# Tuning a nanobody against the tube protein TssD

The target, type VI secretion system tube protein TssD from Rapidithrix thailandica: MSFLAQLSLEEEVYNVIHCTYHFEQDVDRNHKPSGIPRGGRITLLIEARGNSELLRWMVDPAHTKDGKITFFRRDEHARLFHLRFQKAYCIEYHEHFNHDSNVPMQIQLCISVQKMHAEKAAFENKWPVTL

The starting nanobody: EVQLVESGGGLVQPGGSLRLSCVGSGRGFGNSLMGWYRQAPGQEPEFLARIILSGDTFYADSVKGRFTISRDLAKSTVYLQMDYLKPEDTAVYYCNAFLLVRDREAWGQGTQVTVSS

The site is a patch of target strands and nearby loops. The binder's CDR2 sits over target L4, Q6 and F72, its CDR1 touches target V13, and its CDR3 reaches target L80 and the basic pair K68 and R84. Numbering is sequential along each chain, with no antibody scheme.

All structures and binding outcomes here are computed, not measured. Mutations are always in the binder, and each mutant is built on and compared with the incumbent, the best design so far.

## L53G+E105N

When L53G+E105N goes into the starting design, predicted binding improves. In CDR2, L53 packs against target Q6 and V13, whereas G53 makes a backbone hydrogen bond to Q6, and binder S54 gains one to target N15. Losing the side chain plausibly lets the loop settle closer. In CDR3, N105 grazes target F123, where glutamate has no lasting contact. Both mutations carry forward.

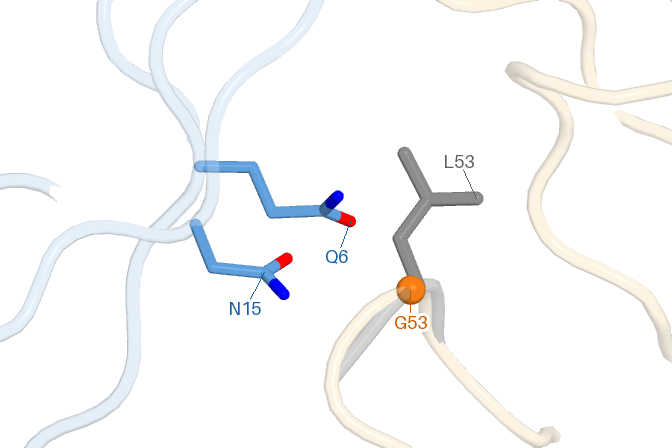
L53G beside target Q6 and N15, with the old binder laid onto the new pose; old side chains are gray, new ones orange and target residues blue. Dashes in these pictures mark polar contacts in a single prediction; the text counts only contacts that most of the models share.

## N31K+F58Y

Carrying N31K+F58Y, the binder is predicted to bind far worse than the incumbent. No reliable pose emerges, so there are no new contacts to read. In the incumbent, binder N31 rests on target V13, and binder F58 on target L4, F72 and R74. Either the added charge or the added hydroxyl could be responsible.

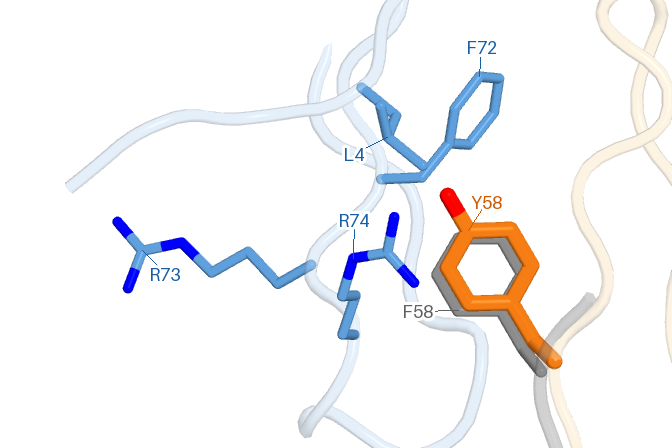
F58Y with target L4, F72, R73 and R74.

## I52V+N105Q

Should I52V+N105Q be made, recognition of the target is expected to deteriorate. The shorter V52 keeps target F72 but loses L4, and binder S54 loses its hydrogen bond to target N15. Q105 packs more fully on target F123, but that apparently cannot offset a looser CDR2.

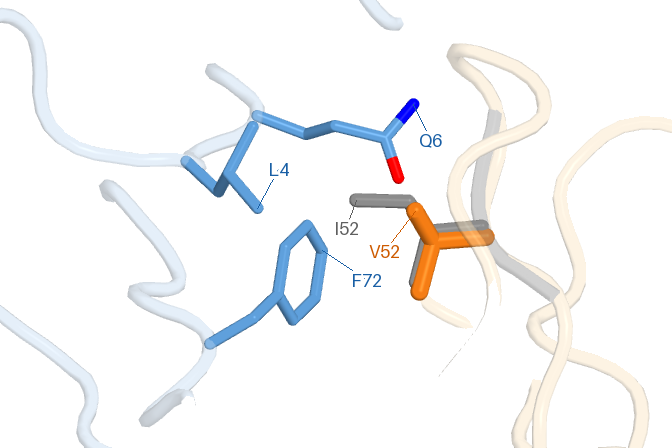
I52V with target L4, Q6 and F72.

## R50K+V101F

For R50K+V101F, the affinity prediction is sharply down. Binder R50 only brushes target A78 and L80 in the incumbent, while binder V101 lies against target E11. An aromatic ring may fit poorly beside that acidic loop, but the mutant has no trustworthy pose and the cause stays open.

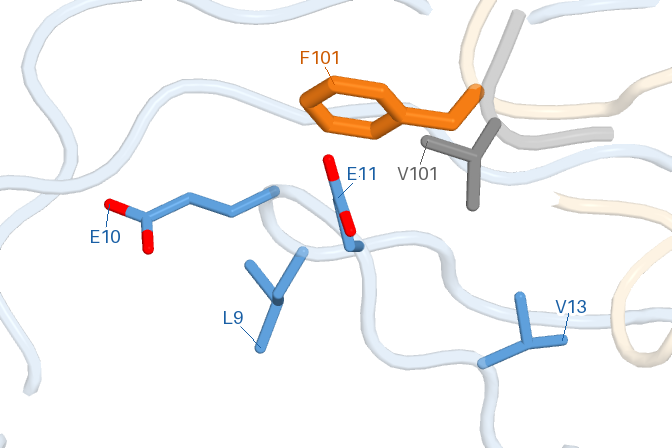
V101F with target L9, E10, E11 and V13.

## F98Y+D103E

The F98Y+D103E mutant shows improved predicted binding. Y98 keeps target L80 and adds F123. E103 retains aspartate's salt bridges to target K68 and R84, and its longer chain also packs on K68. Nearby, binder L100 gains target Q6 and binder V101 a backbone hydrogen bond to target K68, although binder L33 loses target L80. CDR3 seems better seated, and the pair joins the incumbent.

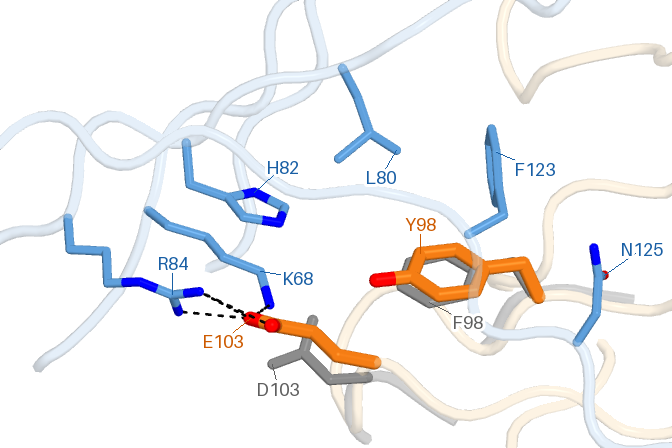
F98Y+D103E with target K68, L80, R84 and F123.

## N31R+L33F

When N31R+L33F is introduced, modelled binding weakens greatly. Binder N31 now hydrogen-bonds to the backbone of target E11; arginine gives up that bond and puts its positive charge near target R49. F33 adds target Q6 to leucine's contacts with F72 and F123. Charge repulsion, crowding by the ring, or both could explain the drop.

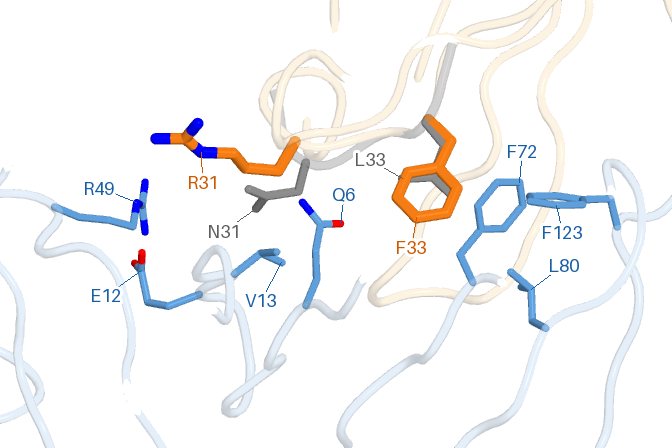
N31R+L33F with target Q6, V13, R49, F72 and F123.

## F58W+N105H

With F58W+N105H, the binder falls behind the incumbent in predicted binding. W58 keeps phenylalanine's partners, adds target R73 and H77, and hydrogen-bonds to the R73 backbone. H105 loses asparagine's light touch on target F123 and N125. The contacts do not readily explain this result: a larger footprint need not mean a better fit.

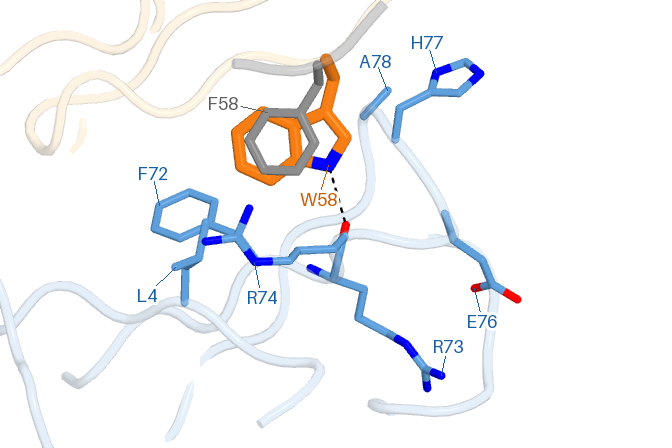
F58W with target L4, F72, R73, R74 and H77.

## G53S+S54L

Make G53S+S54L, and recognition is expected to deteriorate badly. S53 still hydrogen-bonds to target Q6, but glycine's backbone bond is gone. L54 packs on target N15 in place of serine's backbone bond. My reading is that this turn needs a close main-chain approach, which larger side chains hinder.

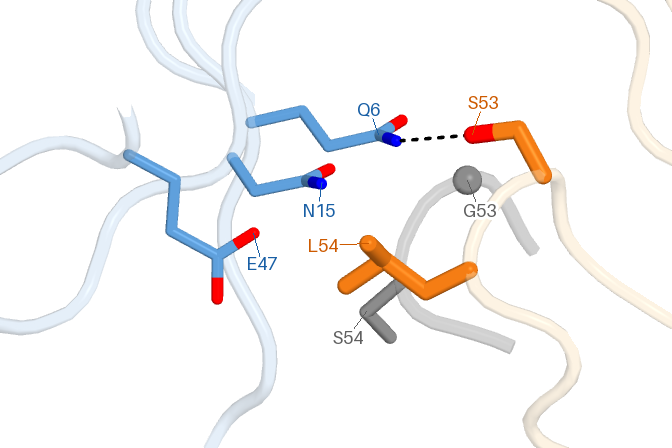
G53S+S54L with target Q6, N15 and E47.

## N31R+F58I

N31R+F58I lowers predicted affinity. This time R31 keeps the bond to the target E11 backbone and forms a salt bridge with target E12, so repulsion is not inevitable. I58 holds target L4 and gains H77 but loses F72 and R74, while binder L33, R50 and Y98 all leave target F123. The missing ring is the likelier cause.

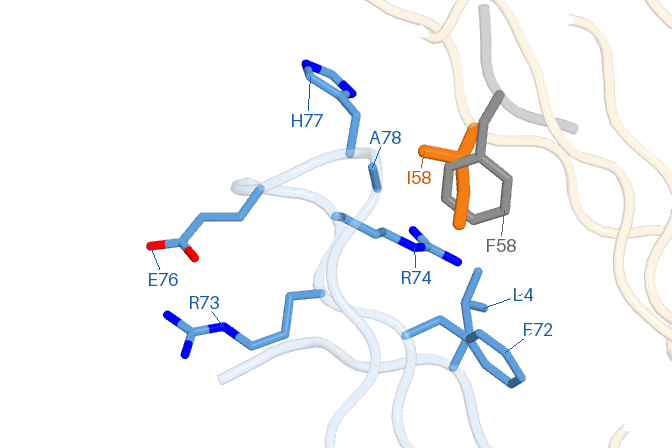
F58I with target L4, F72, R74 and H77.

## R50K+D56E

The R50K+D56E mutant shows reduced binding in the prediction. In the incumbent, R50 now hydrogen-bonds to the target H77 backbone and packs on target F123; lysine only skims target H77, A78 and L80. Binder L33 and Y98 also lose F123, and binder W107 loses target W127. E56 gains a salt bridge to target R74, yet arginine's broad, flat guanidinium group seems to matter more.

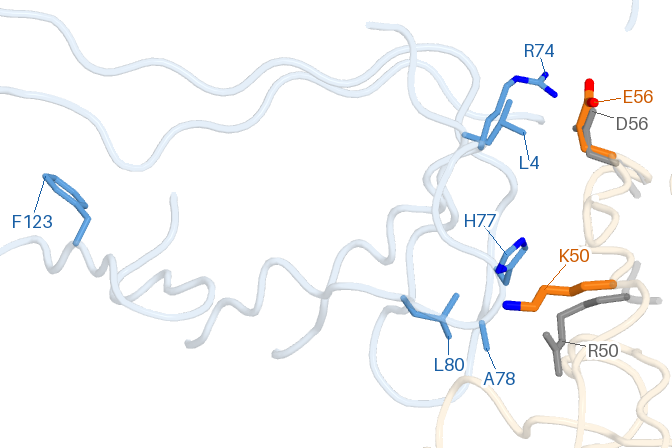
R50K+D56E with target L4, R74, H77 and F123.

## S54T+D56A

When S54T+D56A is introduced, computed binding improves. T54 preserves the backbone bond to target N15 and adds packing against it. A56 touches target L4 as aspartate does, presumably without the cost of holding a charge against a hydrophobic side chain. Binder L100 loses target V13, but the pair is kept.

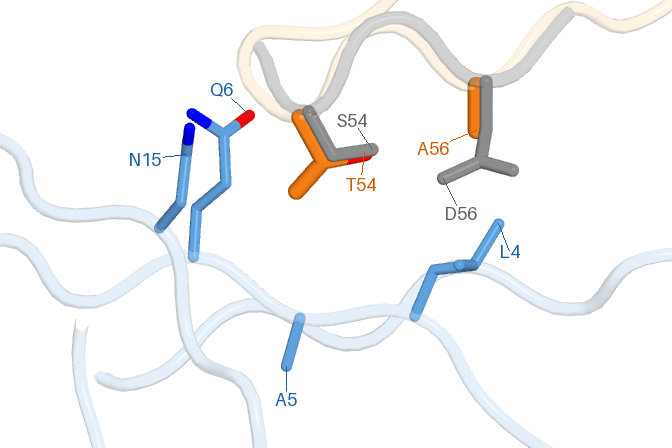
S54T+D56A with target L4, A5, Q6 and N15.

## Y98D+E103D

Carrying Y98D+E103D, the binder is severely impaired in predicted binding and has no dependable pose. Aspartate at 103 forms both salt bridges in the starting design, so suspicion falls mainly on Y98D, which puts a short acid where a ring covers the hydrophobic target L80 and F123.

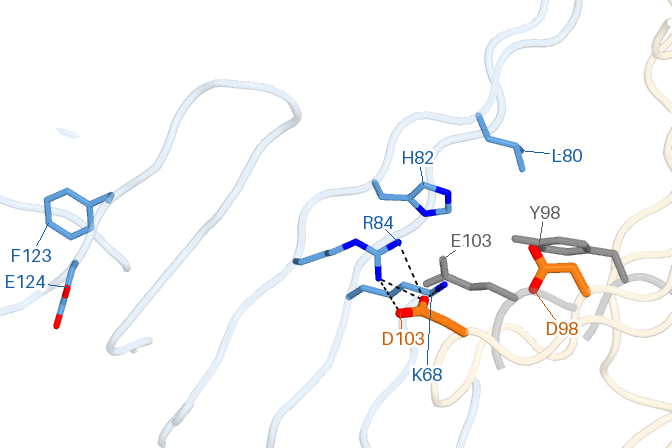
Y98D+E103D with target K68, L80, H82, R84 and F123.

## N31H+Y98W

Should N31H+Y98W be made, expect weaker recognition. H31 stays on target V13 but loses the bond to the E11 backbone, and W98 keeps target F123 but loses L80. Binder T54 also drops its hydrogen bond to target N15, though binder L100 regains V13. Both larger side chains seem to match their surroundings less well.

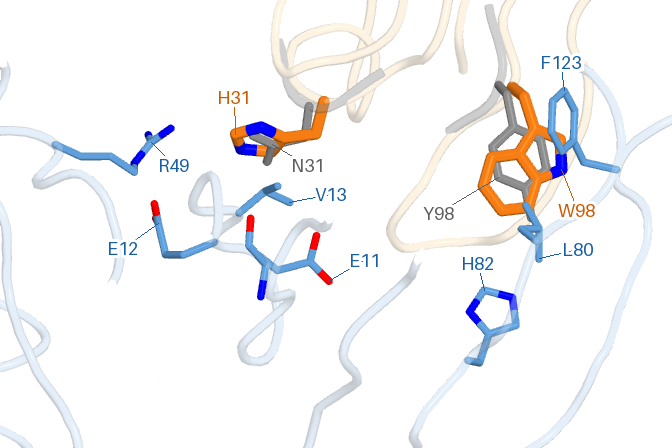
N31H+Y98W with target E11, V13, L80 and F123.

## G53S+L100G

The affinity forecast for G53S+L100G is steeply down, with no credible pose. Incumbent G53 makes backbone bonds to target Q6 and N15, while L100 packs on target Q6 and T70 and bonds through its backbone to K68. Serine may obstruct CDR2 while glycine leaves a gap under CDR3, but the effects cannot be separated.

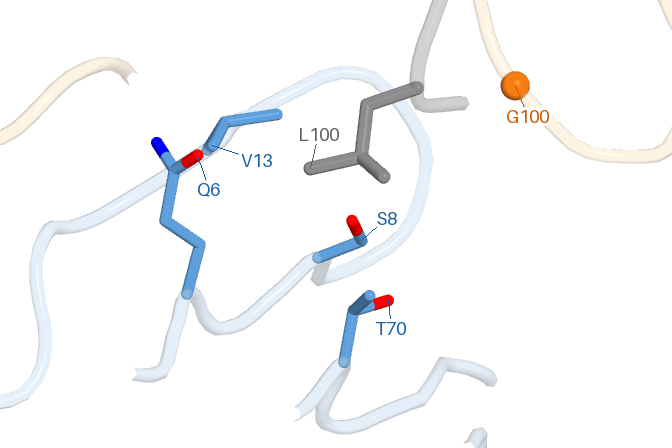
L100G with target Q6, S8, V13 and T70, the mutant laid onto the earlier design's pose.

## T54S+A56I

The T54S+A56I mutant shows weaker modelled binding. S54 keeps target N15 and adds packing and a hydrogen bond at target F3, and I56 spreads from target L4 onto S2 and F3. However, binder G53 loses its backbone bond to N15. Leaning toward the target's N-terminus may pull the turn out of position.

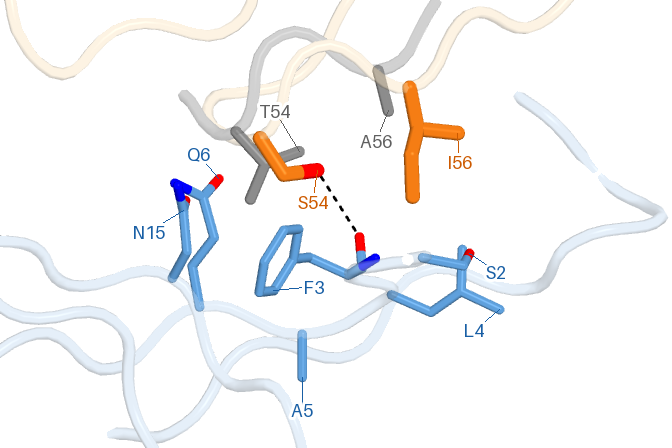
T54S+A56I with target S2, F3, L4 and N15.

## T54G+F58G

When T54G+F58G is introduced, predicted binding weakens drastically and the pose shifts. G54 keeps its backbone bond to target N15 but no longer packs there. G58 loses target L4 and F72 and hardly reaches R74. Binder F47 and R50 let go of target H77, and binder G53 of target Q6, suggesting that the deleted side chains help position the whole nanobody.

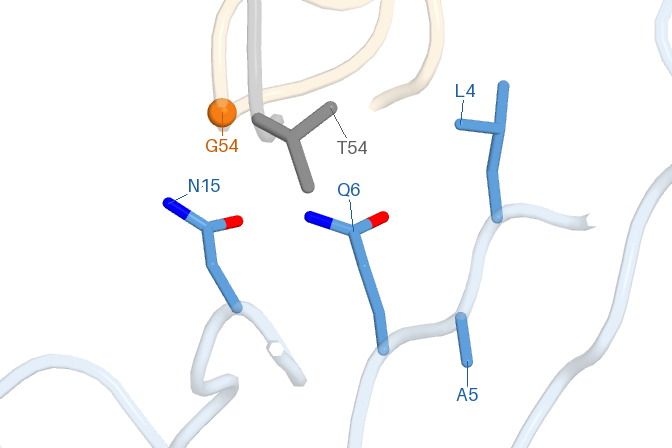
T54G with target L4, A5, Q6 and N15.

## The overall best design

The last incumbent carries L53G+S54T+D56A+F98Y+D103E+E105N: EVQLVESGGGLVQPGGSLRLSCVGSGRGFGNSLMGWYRQAPGQEPEFLARIIGTGATFYADSVKGRFTISRDLAKSTVYLQMDYLKPEDTAVYYCNAYLLVRERNAWGQGTQVTVSS

It is predicted to bind far better than the start, with moderate confidence in the interface. Since the mutations arrive in pairs, none can claim individual credit.

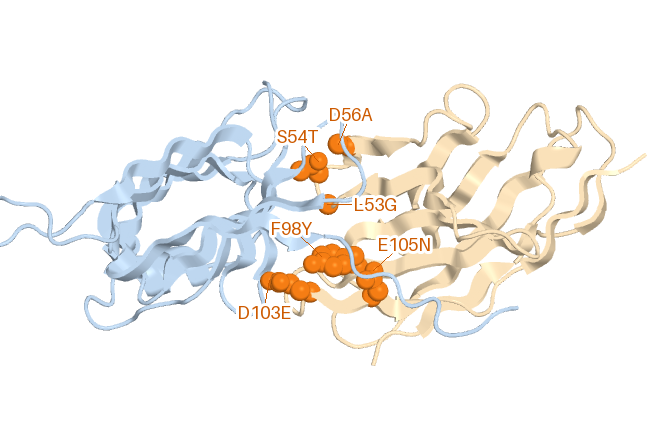
The final complex, with the target pale blue, the binder pale orange and side chains that differ from the start as orange spheres.

## What this target wants

In CDR2, the predictions favor a compact turn: binder G53 and T54 making backbone bonds to target Q6 and N15, and a small, neutral A56 against target L4. Binder I52 and F58 cover target L4 and F72, and every mutant replacing either fares worse.

Around target F123, they favor binder L33, an arginine at 50 that also bonds to the target H77 backbone, and a tyrosine at 98 that spans to target L80. In CDR1, binder N31 suits the target E11 backbone.

The rest of CDR3 does best with L100 on target Q6 and T70, V101 and R102 at target E11, glutamate at 103 bridging target K68 and R84, and a neutral N105 beside target E124. Binder framework residues Y37, Q39, P45, Y94 and W107 meet target W127 or L131, though no mutant tests them.

The predictions argue against enlarging binder positions 31 or 53, putting lysine at 50 or an acid at 98, and stripping the side chains from 58 or 100. Extra contacts or a new salt bridge are a poor guide when they come at the expense of the CDR2 backbone bonds or the packing around target F72 and F123.